User: Which surface of Immunity protein 50 from Bacteroidota does this 88-residue minibinder cover?

Target: MKAIKSIEKIKDIYSAWKPSDMAFIKAVEWSINNLVIIFYCQVRNCVVEWPDMSKDFFEISITFKNVANLKLDINGIGLHQISGFDILDISDDGLERFNFQIEDYENDSVNFICQEIEVNEVSNSLKIKVG

Starting binder: GLSEKAILKMLRHIARHIKDGDALTKREVKVLVDNPEYAEKIMAGQGDAIKRWLEKHPELPEEKREKVRKVGEAAEEYRKIYERLFGQ

Structure prediction before any mutation:
Amino acid sequence: MKAIKSIEKIKDIYSAWKPSDMAFIKAVEWSINNLVIIFYCQVRNCVVEWPDMSKDFFEISITFKNVANLKLDINGIGLHQISGFDILDISDDGLERFNFQIEDYENDSVNFICQEIEVNEVSNSLKIKVG
Amino acid sequence: GLSEKAILKMLRHIARHIKDGDALTKREVKVLVDNPEYAEKIMAGQGDAIKRWLEKHPELPEEKREKVRKVGEAAEEYRKIYERLFGQ
Repeated sequence: MKAIKSIEKIKDIYSAWKPSDMAFIKAVEWSINNLVIIFYCQVRNCVVEWPDMSKDFFEISITFKNVANLKLDINGIGLHQISGFDILDISDDGLERFNFQIEDYENDSVNFICQEIEVNEVSNSLKIKVG
Repeated sequence: GLSEKAILKMLRHIARHIKDGDALTKREVKVLVDNPEYAEKIMAGQGDAIKRWLEKHPELPEEKREKVRKVGEAAEEYRKIYERLFGQ
């Protein structure tokens, strides 16, 4: 898999982290060909409902560079839940300058390709206050 | 109401998570156990991965564990039938 820049910022806190641990989109900022998404992330589990609003989240900011084919279906006001967030390595697919496919395999609310992914920062564990 | 296409897409990602030892959500476990015919085909030959996944995730309730175990058994039986028919 092509490397995600600064992935150690996440892995130093949560070494078993996977893209599918992203639970909510907190914020989106688009500038020309770059997309910054701030996520709330929580360890998945199969016993109780995930995400669990009574538990802590990590806030993770990621820059996706040279984005193409951007489709965002962010419906509703406030916190958008993603349940199938995934980052796929497509560097072998013959597309010039595109190495990653981003998708939401459960709800298809996020879909785009990009050249490079960089982790900007990861917050301390925090609870999300809703209303 | 998930479409057949959506169920298959979810099952392919669930299969990858199981192979990698990743945690599943409650909903993903439900999709897996509610669609055994699709699951056994997608996960053909992955019986050992399913066993390892079950060992790594002891928190899964026994009712669900038994259903997941049966998917693994069916996936192995499907692989054996496929090998017999196509010389693998």

Advisor: It covers a patch of loops and strands rich in charged residues. The binder's first helix lies against target Asp86, Glu103 and Tyr105. The following loop and second helix meet target Lys18, Glu106 and the loop from Arg44 to Trp50, which a later binder loop also touches. All structures and binding effects here are inferred by computation, not measured.

User: What does A23K/E59F do?

Advisor: Predicted binding is greatly reduced, so the starting sequence remains the working design. Binder Ala23 rests against target Arg44, and binder Glu59 against target Val47, but the mutant cannot be placed reliably. Lysine might be repelled by the arginine, or phenylalanine might fit badly; the pair leaves the cause open.

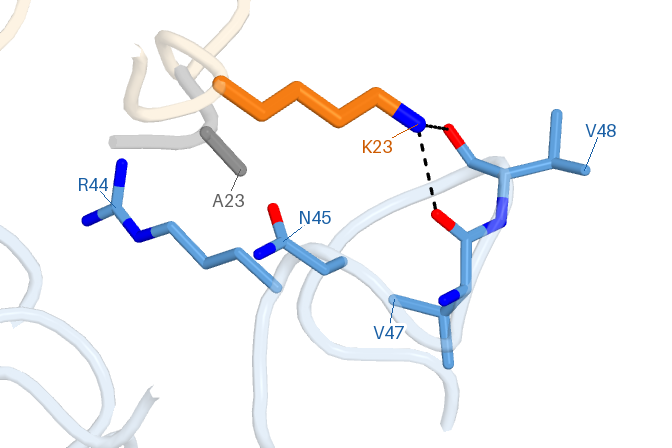
A23K near target Arg44, Asn45 and Val47, with the old side chain gray, the new one orange and target residues blue. Dashes in these pictures mark polar contacts in a single prediction; some don't hold up in repeat predictions, and the text doesn't count them.

User: What about A23R?

Advisor: This mutant is a better predicted binder and becomes the working design. Where alanine touches only target Arg44, arginine also lies against Val43, hydrogen-bonds to the backbone of Ala16 and forms a salt bridge with Asp21. Its long stem and positive tip probably let it reach polar partners beyond the range of a methyl group.

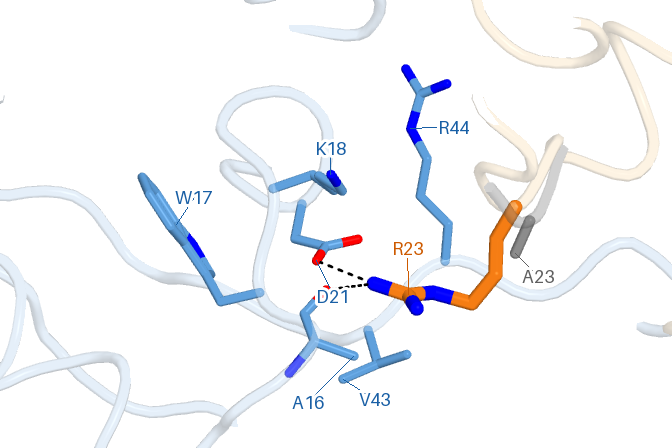
A23R with target Ala16, Asp21, Val43 and Arg44.

User: How does D22W/Y78R fare on that background?

Advisor: It scores far below the working design and is dropped. In the binder's loop, Trp22 trades aspartate's salt bridge to target Lys18 for packing against Lys18 and Pro19. Binder Met10 and His13 gain contacts, but Arg23 loses its packing against target Val43 and Arg44, and binder His17 loses its hydrogen bond to target Tyr105. Position 78, in the fifth helix, has no lasting target contact with either side chain.

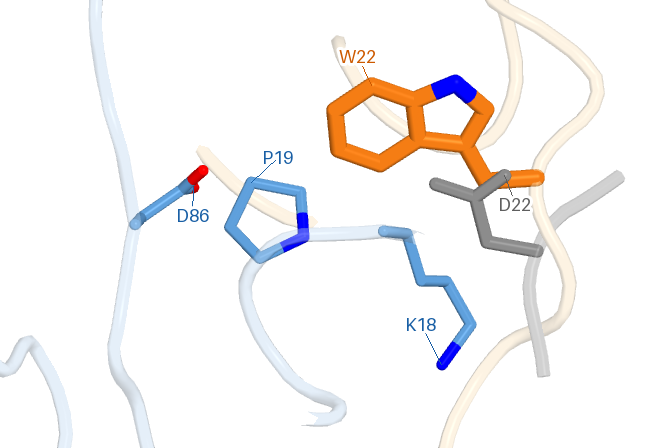
D22W beside target Lys18, Pro19 and Asp86.

User: And D22W alone?

Advisor: It is expected to hurt, though less severely, and is not kept. The same contacts come and go, so tryptophan is enough to cause that rearrangement, and its packing apparently does not repay the losses here. The comparison also suggests that Y78R carries a further cost, which the contacts do not explain.

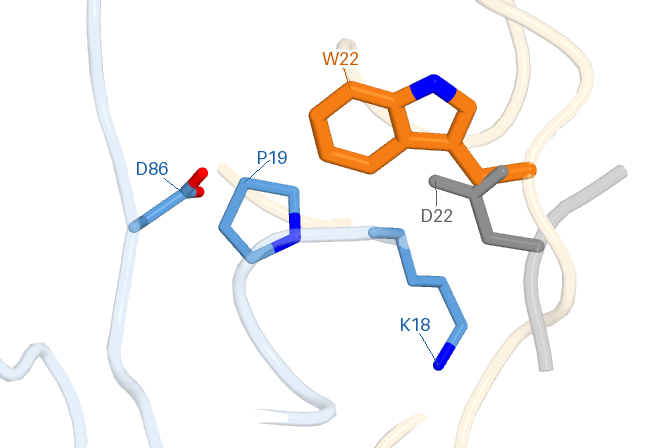
D22W with target Lys18, Pro19 and Asp86.

User: What happens with H13A/R16F/E28Q?

Advisor: Predicted binding falls sharply, and the working design stays. Binder His13 normally hydrogen-bonds to target Glu103 and touches Tyr105, while binder Arg16 pairs with target Asp86. Binder Glu28 pairs with target Arg44 and hydrogen-bonds to Tyr105. The mutant has no dependable placement, plausibly because it removes the histidine ring and both complementary charges, though no single mutation can be blamed.

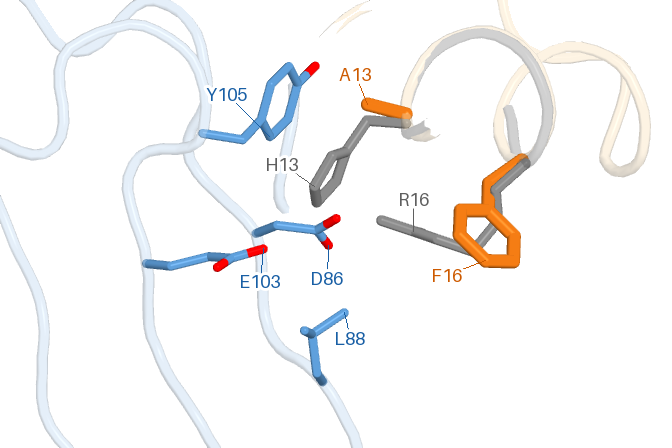
H13A and R16F, laid onto the earlier design's pose, near target Asp86, Leu88, Glu103 and Tyr105.

User: What is the prediction for K9R/I14L/D22W?

Advisor: It is a much poorer predicted binder and is set aside. In the working design's first helix, Lys9 leans on target Tyr105, while Ile14 makes no consistent target contact. The mutant changes both and removes the charge that pairs with target Lys18. Its position on the target is too uncertain to show which change matters.

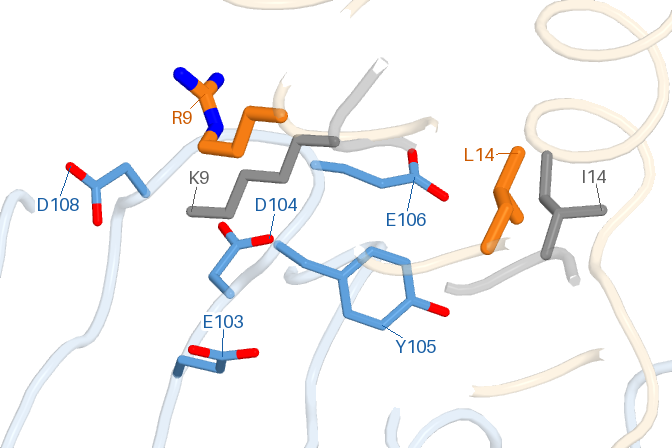
K9R and I14L with target Glu103, Tyr105 and Glu106.

User: And D22W/H57Y?

Advisor: This pair is predicted to diminish binding greatly and is discarded. Binder His57 sits in a loop against target Cys46. Since the loss exceeds that of D22W alone, the larger tyrosine may be awkward there, but there is no trustworthy model of the complex to confirm it.

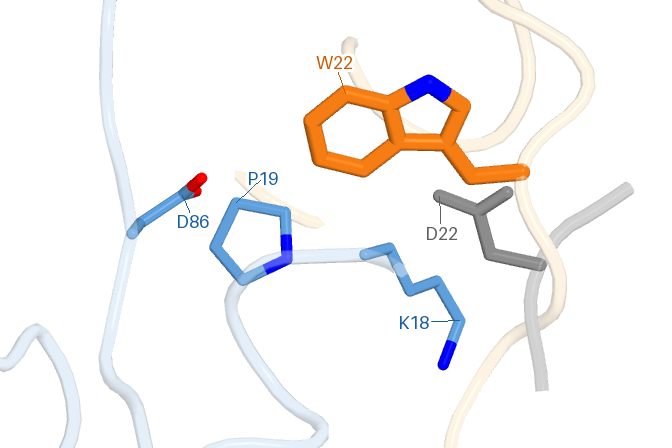
D22W near target Lys18, Pro19 and Asp86.

User: How about K9R/D22W?

Advisor: It scores below the working design, which is retained. Binder Arg9 touches target Tyr105 just as lysine does, and the other contact changes repeat those of D22W alone. Arginine thus appears to offer nothing that offsets the lost salt bridge and the loosened packing of binder Arg23.

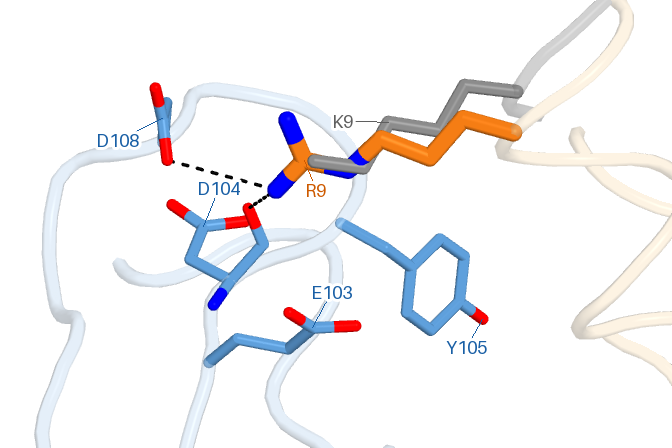
K9R beside target Glu103, Asp104, Tyr105 and Asp108.

User: What does K9R/E40S give?

Advisor: It is expected to hurt badly and is not carried forward. Binder Arg9 hydrogen-bonds to the backbone of target Tyr105, replacing lysine's packing against that residue. Position 40, in the third helix, has no stable target contact before or after. The lost packing may matter, or serine may weaken its helix, but the contacts alone do not account for so large a drop.

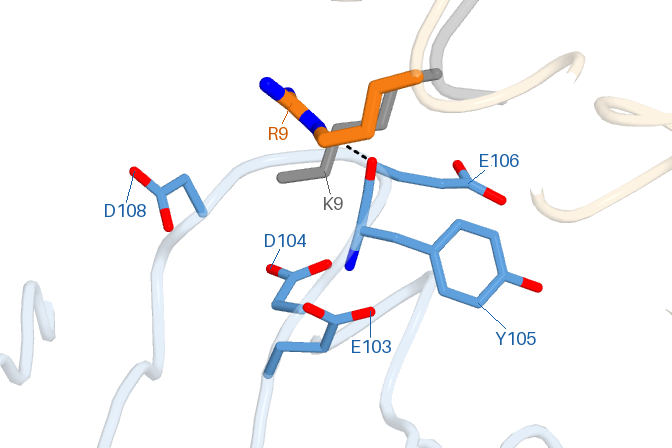
K9R with target Glu103, Tyr105 and Glu106.

User: What about R23P?

Advisor: Predicted binding is far weaker, so Arg23 stays. Proline cannot reproduce arginine's hydrogen bond to target Ala16 or its salt bridge with Asp21, and its ring restricts the loop's backbone. Either effect could explain why the mutant finds no convincing position on the target.

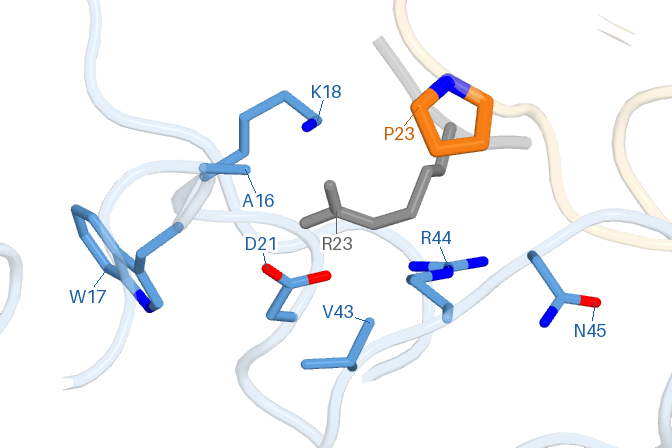
R23P among target Ala16, Asp21, Val43 and Arg44.

User: How does I14L/D22W do?

Advisor: Predicted binding is improved, and both mutations enter the working design. Binder Trp22 gives up aspartate's salt bridge but spreads across target Lys18, Pro19 and Ser20, while binder Arg23 keeps its packing. Binder His17 switches its hydrogen bond from target Tyr105 to Asp86, and binder Met10 and His13 gain packing against Tyr105 and Asp86, respectively.

Because D22W alone scores below the same parent, I14L makes the difference in this pairing, despite having no persistent target contact. Leucine may adjust how the first helix and loop sit together. The earlier K9R/I14L/D22W differs only by K9R, which points to a heavy cost for arginine in this setting.

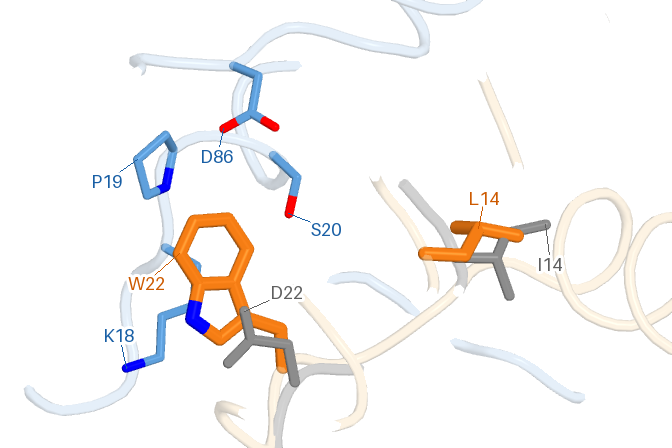
D22W and I14L with target Lys18, Pro19, Ser20 and Asp86.

User: From there, what does K9R/L24M do?

Advisor: The mutant is a poorer predicted binder and is left behind. Binder Lys9 has a salt bridge with target Glu103 in the working design; arginine loses it while still touching Tyr105. Binder Met24 preserves leucine's backbone hydrogen bond to target Cys46. Elsewhere, binder His13 shifts its hydrogen bonding from target Glu103 to Asp86, and binder Arg16 gains contacts as His17 and Trp22 lose some. Lysine may suit this arrangement better, although methionine could share the blame.

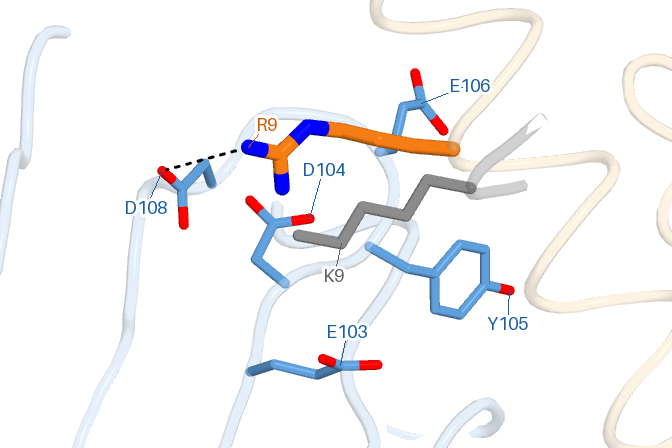
K9R near target Glu103, Tyr105 and Glu106.

User: And D20E/R27K/K30S?

Advisor: This set is expected to help and joins the working design. In the second helix, binder Lys27 keeps arginine's packing and salt bridge with target Glu106, as suits a swap between positive side chains. Binder positions 20 and 30 make no sustained target contact in either form. The contacts leave the gain unexplained, and the credit belongs to the set.

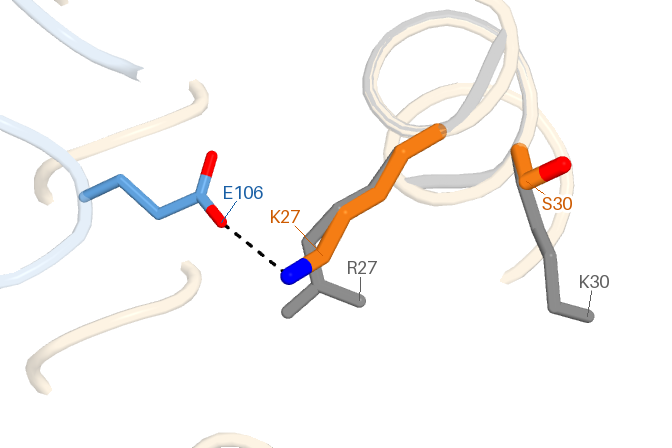
R27K and K30S with target Glu106.

User: What is the effect of E59L?

Advisor: It is predicted to diminish binding severely, so Glu59 remains. That binder loop residue lies against target Cys46 and Val47, which might seem to invite a hydrophobic side chain, yet the leucine mutant has no reliable placement. The phenylalanine here in A23K/E59F also accompanies a large loss. Glutamate may support the loop's shape or favor a partly water-exposed position.

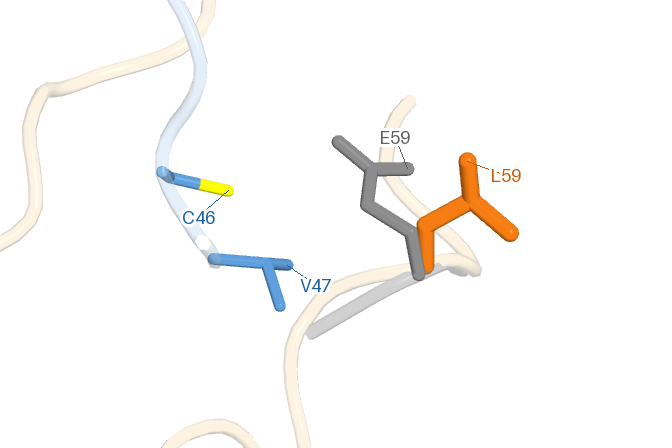
E59L, laid onto the earlier design's pose, beside target Cys46 and Val47.

User: How about K9T/M10I?

Advisor: It scores far below the working design and is not adopted. Binder Lys9 and Met10 together reach target Glu103, Tyr105 and Glu106, whereas the mutant's contacts cannot be assigned with confidence. Threonine removes the positive charge, and both replacements branch close to the backbone, which may shorten their reach and suit the helix less well.

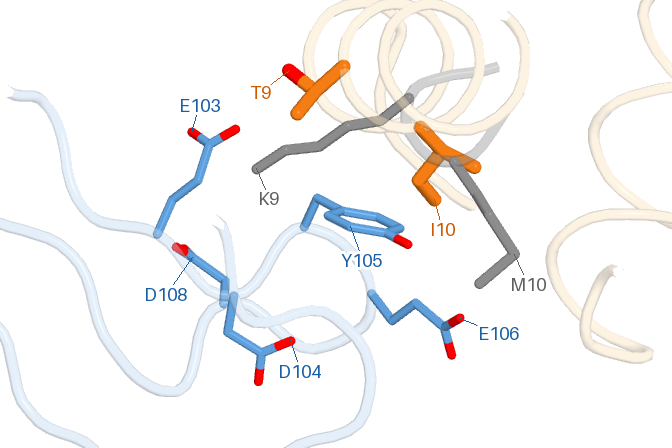
K9T and M10I near target Glu103, Tyr105 and Glu106.

User: What happens with H17R/L24A/K26R?

Advisor: Predicted binding is much reduced, leaving the working design as it is. Binder His17 bridges target Asp86 and Tyr105, while binder Leu24 and Lys26 hydrogen-bond, backbone to backbone, with target Cys46 and Asn45. Such bonds could survive a side-chain swap, but the mutant yields no clear complex. A poor fit at position 17 or altered backbone geometry is possible, and the mutations cannot be separated.

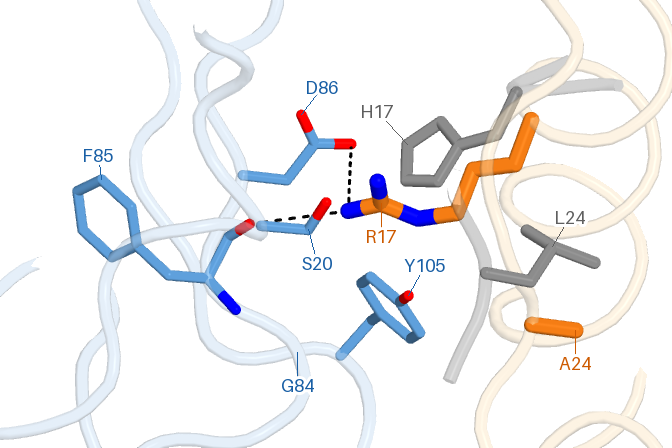
H17R and L24A with target Ser20, Asp86 and Tyr105.

User: And K26F?

Advisor: It is a far poorer predicted binder, so Lys26 is kept. This residue begins the binder's second helix and bonds to target Asn45 through its backbone, which does not explain why the mutant cannot be positioned with any certainty. In the starting design, the lysine pairs with target Glu49, so a flexible, positive side chain may suit this spot better than a rigid ring.

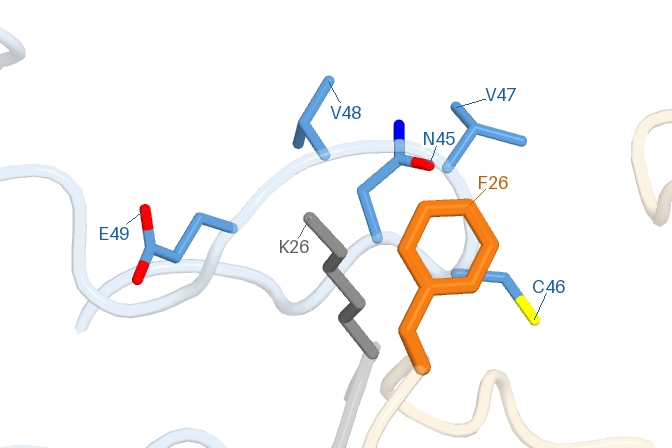
K26F beside target Asn45, Cys46, Val48 and Glu49.

User: Which design is best overall, and what does this target want from a binder?

Advisor: The best carries I14L/D20E/D22W/A23R/R27K/K30S. It is a far better predicted binder than the start, and its interface is modelled with confidence.

Final binder: GLSEKAILKMLRHLARHIKEGWRLTKKEVSVLVDNPEYAEKIMAGQGDAIKRWLEKHPELPEEKREKVRKVGEAAEEYRKIYERLFGQ

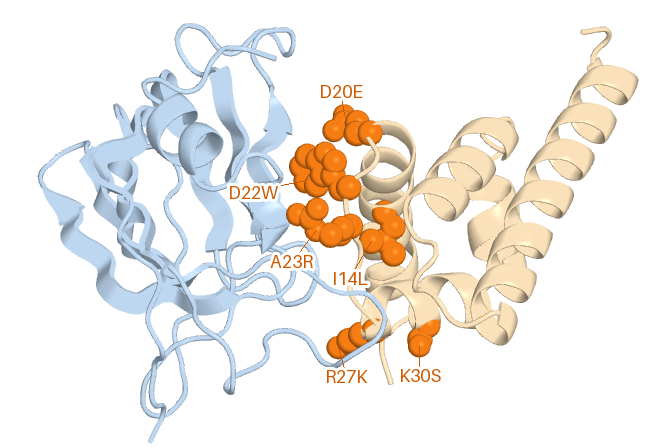
The whole final complex, with the target pale blue, the binder pale orange and side chains that differ from the start as orange spheres.

The predictions favor a first helix that meets target Asp86 and Glu103 with positive or hydrogen-bonding side chains, namely Lys9, His13, Arg16 and His17, while Met10 helps cover target Tyr105. In the binder's loop, they favor Arg23 reaching target Ala16 and Asp21, and aromatic Trp22 when Leu14 accompanies it. Binder Leu24 and Lys26 supply backbone bonds, positive Lys27 faces target Glu106, and negative binder Glu28 faces target Arg44. Binder Thr25, Glu59 and Leu60 complete the packing along that target loop.

They disfavor proline at binder position 23, phenylalanine at 26, leucine at 59 and Trp22 without Leu14. Every mutant replacing Lys9 also scores below its parent, as do those changing His13, Arg16, His17 or Glu28, though always alongside other mutations. On this surface, the predictions favor preserving complementary charges and adding bulk only where the neighboring contacts can survive it.